The target is the CXXC motif containing zinc binding protein from Spermatophyta; the sequence may be one domain of it: MVKLVLKIAADLENLTNLQPQGGCDDPNFSYLFKLRCGNCGELSEKETCVSLADTVPVPHSKGSTNLVQKCKFCAREGTVTMIPGHGKPLTLEDSEAGKFVPLMQFDSRGYELVDFVFDGSWKVESVGGTKFEGVDLSAGEYAEYDEKGECPVMISNLRSTFDVVK
The starting binder is a minibinder of 79 residues: GFRRRFRRKIRREYRIVQKMREVARRIAREIEEAGGNDPELQRELEDAKREIREYRRRIQAELHEEFREWKERERRRNQ

Modelled complex:
């Protein structure tokens, strides 16, 4: 089984420290993505939602996980377990360098994770010190005017990847 | 209203910046593939970066002035 890290990148204009509203390890932040079955290769039709607060028992085991999923096509059962403590905000410097930053790690058994969705509520701050909370990225962009900093602010070109962690 | 249209204008302007950044990123990748020491490509990258800075400065000044003018109109309406 393989550890995966979800990473994100974005173009930030006059903004820094883009992150989930409660931080990357917010127990109630829902990470949304699709599953590809590791046995048969079928991609799920709908996004799957996991959060640190939502735990379930692992079948036939004493442990717990964040998702137990049976493939609709081949019936193989797998799990996805979230591993907190590895995420960081996307800074202006990261954005300028085109870097991806980690948000969350996953121990995935039986599934590949793909197609992260920028849903939920986000926070970011302007270079002038203004805090923007409750930011909605679902349309792929966010634009606003920072009155205190007297400049426009923008988030665009949202990107994500799931990389294997050694 | 004004705020909705203004946000739309901000989005349009920064989509242009995004396209300019894609050009710069392509040049940066070409430098990497060439082993990192190509003076002509380095100059092209710096030119692209300068164009981005100049365009950003201009649109920020234009948007600031437009916002100031709107705020002045709103102030007069409340007198």
């Amino acid at each position: 089984m393989v550890k995966l890290v979800l990473k994100i990148a974005a173009d930030l204009e006059n903004l820094t420290n883009l992150q989930p509203q409660g931080g990357c390890d917010d127990p109630n932040f829902s990470y949304l993505f699709k599953l590809r079955c590791g046995n048969c290769g079928e991609l799920s039709e709908k996004e799957t939602c996991v959060s640190l607060a939502d735990t379930v028992p692992v079948p036939h085991s004493k442990g717990s996980t964040n998702l137990v999923q049976k493939c609709k096509f081949c019936a193989r059962e797998g799990t996805v377990t979230m591993i907190p403590g590895h995420g960081k905000p996307l800074t202006l410097e990261d954005s300028e360098a085109g870097k991806f930053v980690p948000l969350m790690q996953f121990d995935s058994r039986g599934y590949e994770l793909v197609d992260f969705v920028f849903d939920g509520s986000w926070k970011v701050e302007s270079v002038g010190g203004t805090k923007f909370e409750g930011v909605d990225l679902s349309a792929g962009e966010y634009a606003e005017y920072d009155e205190k900093g007297e400049c426009p602010v923008m988030i665009s070109n949202l990107r994500s990847t799931f990389d294997v962690v050694k | 209203g004004f705020r909705r249209r203004f946000r739309r204008k901000i989005r349009r302007e920064y989509r242009i910046v995004q396209k300019m950044r894609e050009v710069a990123r392509r040049i940066a990748r070409e430098i990497e593939e060439a082993g990192g020491n190509d003076p002509e490509l380095q100059r092209e990258l710096e030119d692209a970066k300068r164009e981005i800075r100049e365009y950003r400065r201009r649109i920020q000044a234009e948007l600031h002035e437009e916002f100031r003018e709107w705020k002045e109109r709103e102030r007069r309406r409340n007198q």
All the structures here, and all the binding outcomes, are the output of a structure prediction model, not laboratory measurements.

The first design makes one change to the starting binder, R21K, on the binder's helix 1. R21 forms a salt bridge with the target's E13. The design comes out ahead in the prediction, a plain gain, so K21 is carried into the new reference. K21 now pairs with the target's D11, and the binder's Q18 turns from N157 to D11, adding an H-bond there. Both target partners are acidic, so either basic side chain suits the site; the preference for lysine may come from this rearrangement, but the contacts don't settle it.

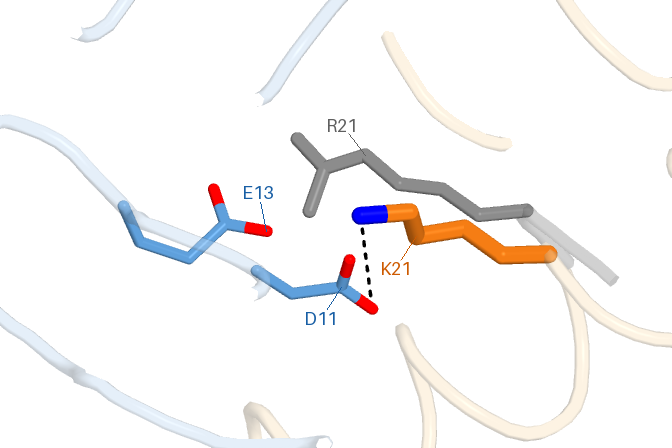
Close-up of R21K, with the old side chain in gray, the new one in orange and the target's D11 and E13 in blue. Dashes in these pictures mark polar contacts in a single prediction; the text goes by what most predictions agree on, which may be fewer bonds.

The next design combines R7Q and I10L, both on helix 1. In the reference, R7 packs against the target's E144 and forms a salt bridge with it, while I10 packs on A143, Y145 and P152. The pair is predicted to impair binding by a large margin, and the reference stays as it was. Q7 makes an H-bond to the backbone of A143, and L10 touches A143 and E144 only. Neutral glutamine cannot replace the charge pairing with E144, which probably contributes, but the two changes can't be separated here.

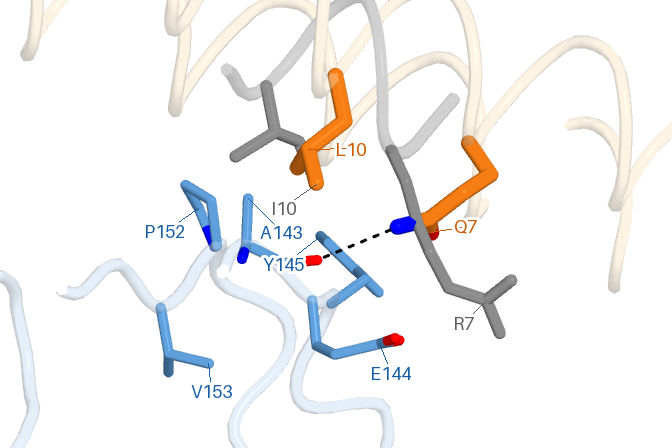
Close-up of I10L and R7Q, with the target's A143, E144, Y145, P152 and V153.

K21A on helix 1 is now joined by R56T on helix 2. K21 has its salt bridge with the target's D11, and R56 has one with E13. The calculation strongly disfavors this design. Neither A21 nor T56 keeps a steady contact with the target, and the binder's Q18 also lets go of D11. Losing two positive charges beside two acidic residues is a likely cause, though the shares of the two changes remain unknown.

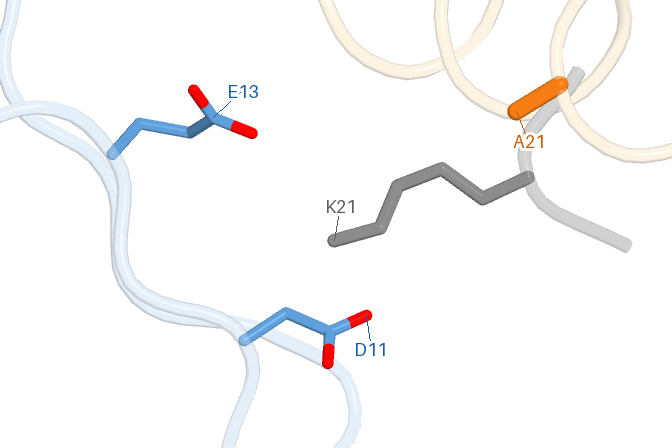
Close-up of K21A, with the target's D11 and E13.

A single change follows on helix 2: E44A. E44 has no steady contact with the target. The design scores level with the reference, which is kept. A44 makes no contact either, and the rest of the interface is unchanged, as one might expect of a position away from the target.

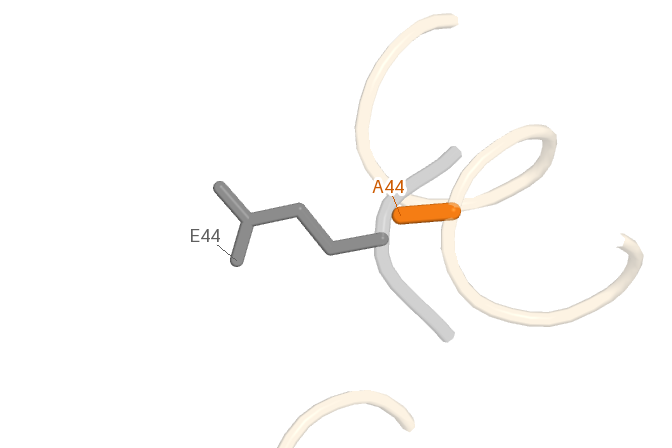
Close-up of E44A, where no target residue is near enough to be drawn.

R3Y and I10K come next, both on helix 1. R3 forms a salt bridge with the target's E147; I10 covers A143, Y145 and P152. This design falls far below the reference. The model no longer places the binder reliably on the target, so there are no new contacts to interpret. A charged lysine is a poor match for the largely nonpolar patch under I10, and that may be part of the trouble, but R3Y also removes a charge facing E147.

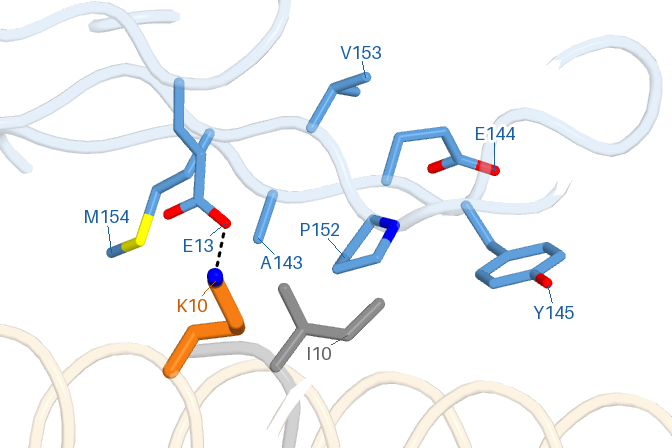
Close-up of I10K, with the target's E13, A143, E144, Y145, P152, V153 and M154.

I10L returns, this time with H64Y on helix 2. I10 has its packing on A143, Y145 and P152, and H64 makes an H-bond to the target's Y145 while packing on E150. The result is a large predicted loss. L10 now packs on E144 and P152, and Y64 keeps E150 but not the H-bond. New salt bridges appear from the binder's R11 to E141 and from K21 to E13, the latter replacing its bridge to D11, yet they don't make up the difference. The weaker cover over A143 and Y145 may matter, though H64Y could share the blame.

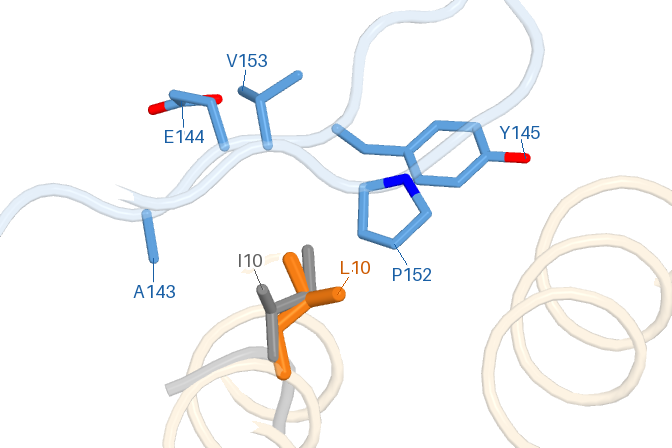
Close-up of I10L, with the target's A143, E144, Y145, P152 and V153.

Another design changes positions 21 and 56 together, as K21E and R56I. In the reference, K21 pairs with the target's D11 and R56 with E13. Binding is predicted to be impaired severely. E21 sits close to E13, acid against acid, and I56 has no steady contact. The binder's R11 gains a salt bridge with E141, while Q18 loses D11. Repulsion between E21 and E13 is a reasonable explanation, with the effect of R56I left open.

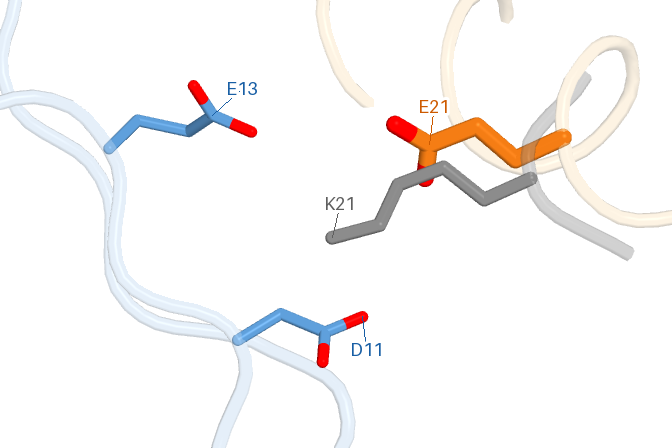
Close-up of K21E, with the target's D11 and E13.

R7K and V17E are both on helix 1. R7 packs on the target's E144 and forms a salt bridge with it; V17 makes only slight contact with E13. The design comes out behind in the prediction, by a plain margin. K7 keeps the salt bridge but not the packing, and E17 brings a negative charge up to E13. Nearby, the binder's Y14 gains S156 but gives up P152, and I10 loses A143. The like charges at E17 and E13 probably hurt, but R7K may contribute as well.

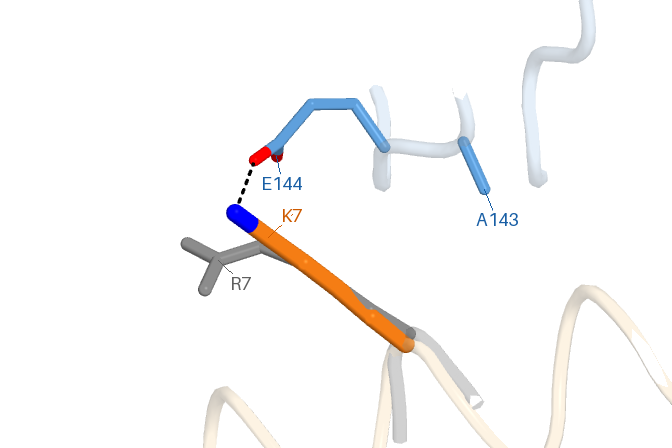
Close-up of R7K, with the target's A143 and E144.

Two polar residues change in the next design: Q18R on helix 1 and Q60E on helix 2. Q18 makes H-bonds to the target's D11 and S156 and packs on D11, while Q60 packs on C151 and P152. The pair is favored by the calculation, a plain gain, and both changes enter the new reference alongside K21. R18 packs on N157, and E60 makes an H-bond to N14 while still packing on P152. The binder's Y14 also gains an H-bond to N14, and K21 now bridges to E13 instead of D11. A positive charge at 18 plausibly suits this acidic side of the target, but the gain belongs to the pair.

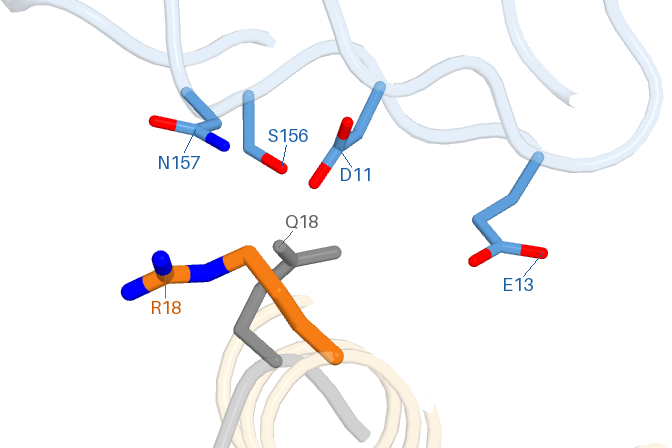
Close-up of Q18R, with the target's D11, E13, S156 and N157.

Against this new reference, R7Y and K21P are made together on helix 1. R7 holds the target's E144 by packing and a salt bridge, and K21 has its salt bridge with E13. The design lands far below the reference. Y7 still packs on E144 and makes an H-bond to it, but P21 touches nothing steadily. The binder's R18 gains a salt bridge with D11, which does not rescue the prediction. Proline tends to break helices and carries no charge, so it is a likely culprit, although R7Y also gives up a charge.

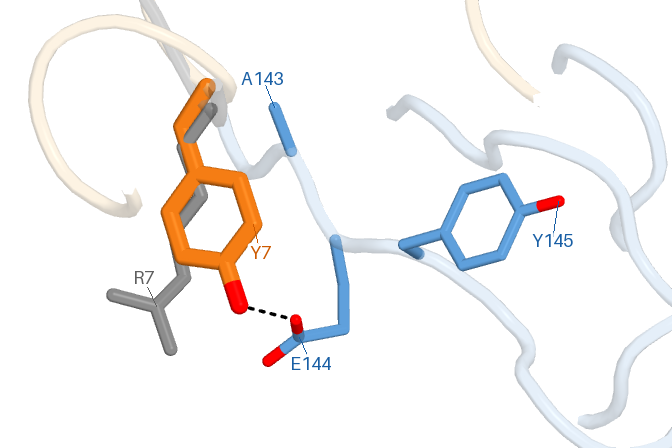
Close-up of R7Y, with the target's A143, E144 and Y145.

Y14H stands alone in its design. Y14, on helix 1, packs on the target's E13, P152 and M154 and makes an H-bond to N14. The outcome is a large predicted loss, and here a single change accounts for it. H14 keeps M154 and makes an H-bond to S156, but E13, P152 and N14 are gone from its contacts. Around it, the binder's H64 loses its H-bond to Y145, and E60 ends up close to the like-charged E13. The smaller, more polar ring of histidine probably covers this surface less well.

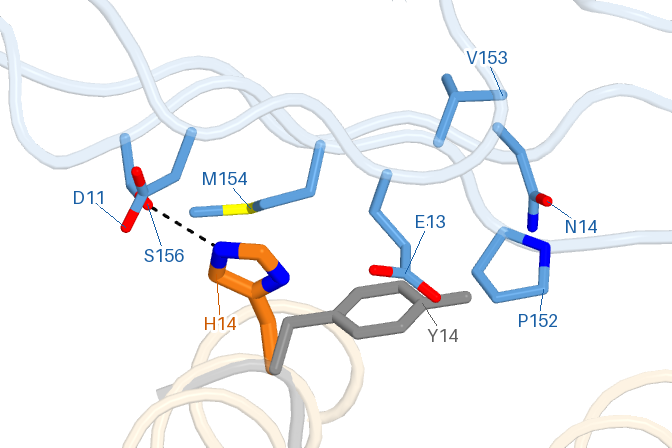
Close-up of Y14H, with the target's D11, E13, N14, P152, V153, M154 and S156.

I10L is now tried by itself. I10 packs on the target's A143, Y145 and P152. The design scores below the reference, a plain loss rather than a large one. L10 packs on P152 and M154, leaving A143 and Y145 uncovered. Leucine is as greasy as isoleucine and the same size, so the difference in shape is the likely reason.

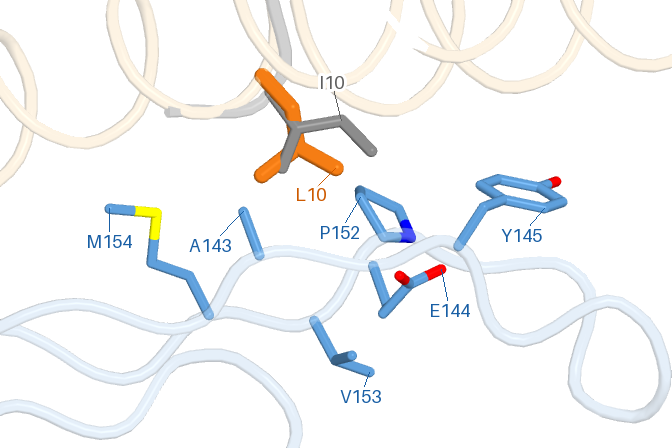
Close-up of I10L, with the target's A143, E144, Y145, P152, V153 and M154.

F6N and R18E both fall on helix 1. F6 packs on the target's Y145, and R18 packs on N157. Together they are strongly disfavored by the calculation. N6 has no steady contact; E18 packs on D11 and makes an H-bond to S156, but puts its negative charge beside that of D11. The binder's F2 moves onto Y145, a partial substitute at most. Losing an aromatic contact and adding a like charge are both plausible causes, and this design can't rank them.

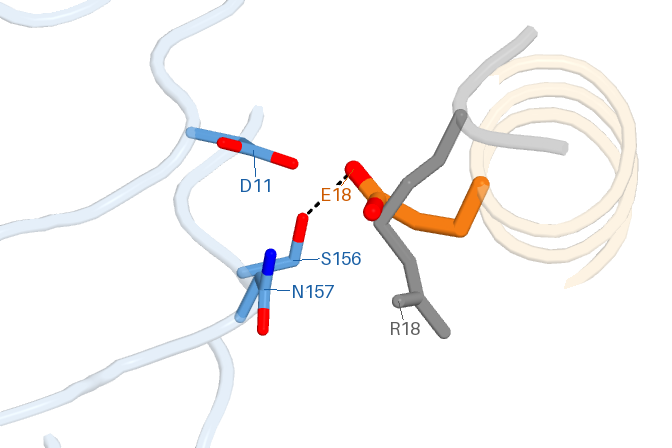
Close-up of R18E, with the target's D11, S156 and N157.

H64L changes helix 2 alone. H64 makes an H-bond to the target's Y145 and packs on E150. The prediction hardly moves, and the reference is retained. L64 keeps the packing on E150 and drops the H-bond, which suggests that this H-bond adds little to the predicted binding.

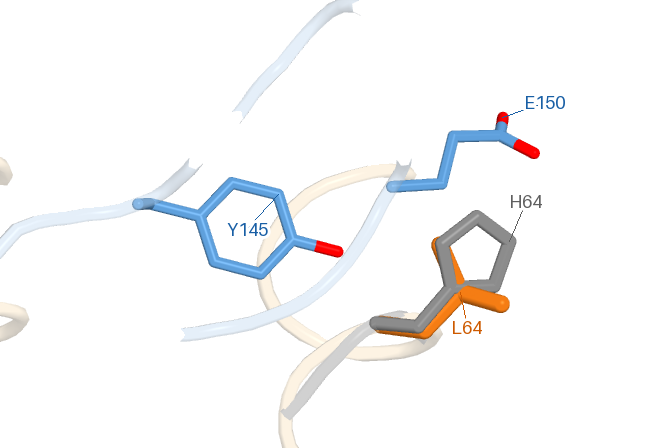
Close-up of H64L, with the target's Y145 and E150.

Y14H comes back, now with E60H on helix 2. Y14 touches the target's E13, N14, P152 and M154; E60 makes an H-bond to N14 and packs on P152. The design is again far behind. H14 makes H-bonds to E13 and S156 and packs on M154, while H60 keeps only P152. No binder residue at these two positions now holds N14, and K21 loses its bridge to E13. Since Y14H alone already brings a large predicted loss, it probably dominates here too.

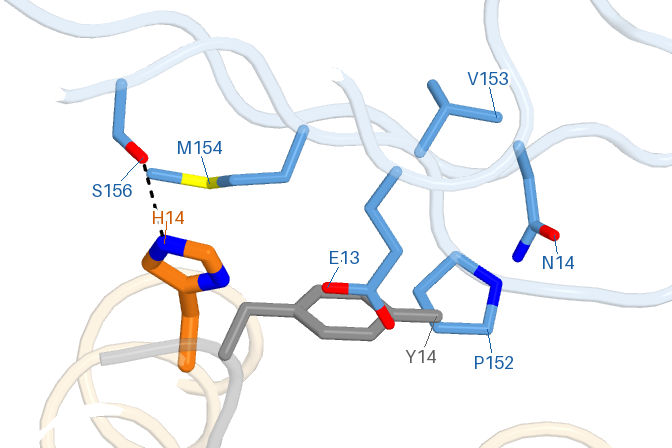
Close-up of Y14H, with the target's E13, N14, P152, V153, M154 and S156.

R15Y on helix 1 is paired with F67Q on helix 2. R15 forms a salt bridge with the target's E141, and F67 packs on Y145 and E147. Binding is predicted to be impaired, by a plain margin. Y15 has no steady contact, though the binder's R11 takes up a salt bridge with E141. Q67 still packs on Y145 but not E147. With E141 paired again, the loss of aromatic surface at 67 may weigh more, but nothing here isolates it.

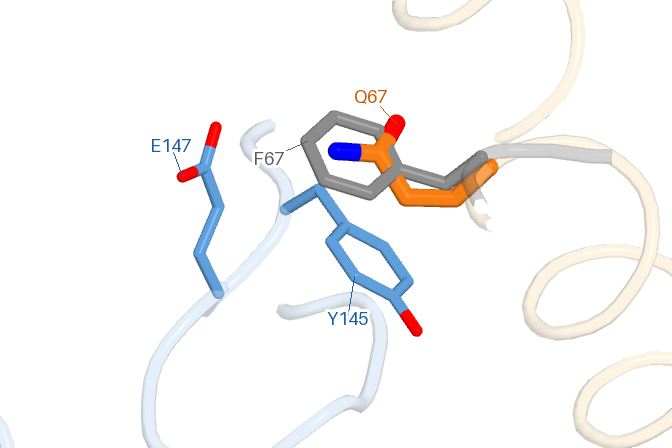
Close-up of F67Q, with the target's Y145 and E147.

E60H is then made without any partner. E60, on helix 2, has its H-bond to the target's N14 and its packing on P152. The design comes out behind, a plain predicted loss. H60 keeps both contacts, so the listed contacts don't explain the result.

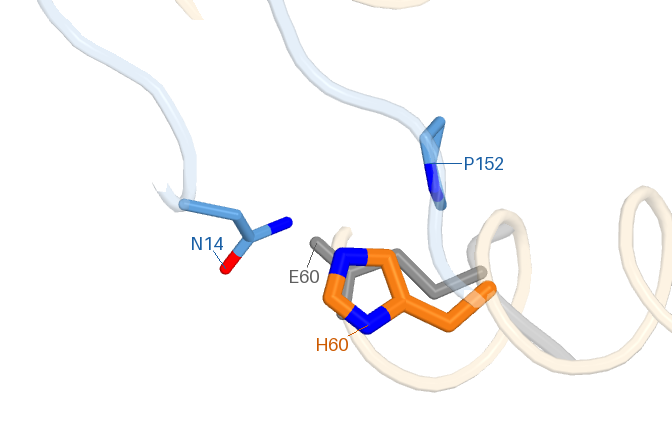
Close-up of E60H, with the target's N14 and P152.

R56A, on helix 2, removes the salt bridge between R56 and the target's E13. It scores about level with the reference, which therefore remains in place. A56 has no steady contact, but the binder's K21 still pairs with E13, which may be why so little changes.

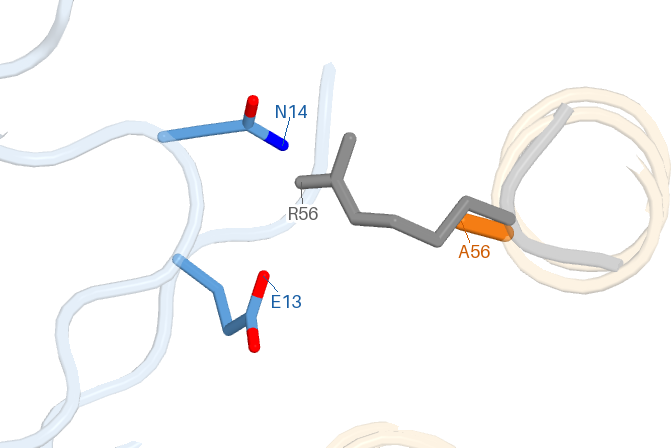
Close-up of R56A, with the target's E13 and N14.

The best design overall is therefore the reference carrying R21K, Q18R and Q60E, and it is predicted to bind far better than the starting binder. Its sequence is: GFRRRFRRKIRREYRIVRKMKEVARRIAREIEEAGGNDPELQRELEDAKREIREYRRRIEAELHEEFREWKERERRRNQ

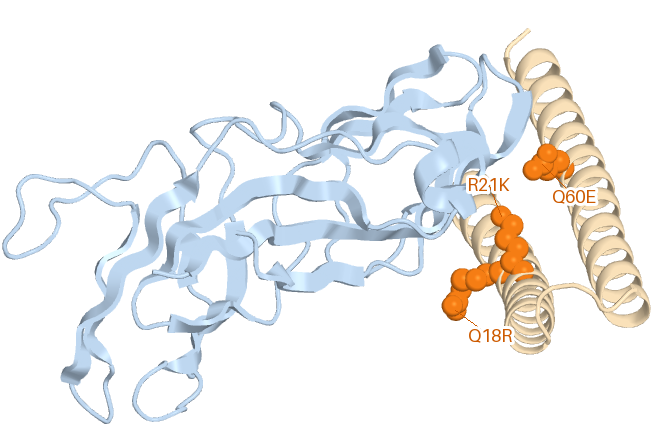
The whole final complex, with the target in pale blue, the binder in pale orange and the side chains that differ from the start as orange spheres.

What the predictions favor for this target is a nonpolar and aromatic core, ringed by positive charge. The clearest positions are 10 and 14 on the binder's helix 1. Position 10 wants isoleucine against A143, Y145 and P152: leucine alone costs something, and lysine appears in a design that loses its placement. Position 14 wants tyrosine, since histidine alone brings a large predicted loss. Aromatic residues at 6 and 67, both against Y145, also look useful, but each was replaced only alongside another change.

Around that core, the target offers D11, E13, E141, E144 and E147, and basic residues suit them. Lysine at 21 is favored over arginine, while alanine, glutamate and proline there all appear in designs that fall far behind, each with a second change. Arginine at 7 is the best choice seen, with the same caveat. Arginine at 18 is supported as part of a pair, and glutamate there belongs to a much weaker design. Not every salt bridge counts equally: R56 can become alanine at almost no predicted cost.

On helix 2, glutamate at 60 is preferred to histidine for reasons the contacts don't show. Position 64 tolerates leucine, and position 44, away from the target, tolerates alanine. The main things to avoid are acidic side chains facing D11 or E13, a charge in place of I10, and a smaller, more polar ring in place of Y14.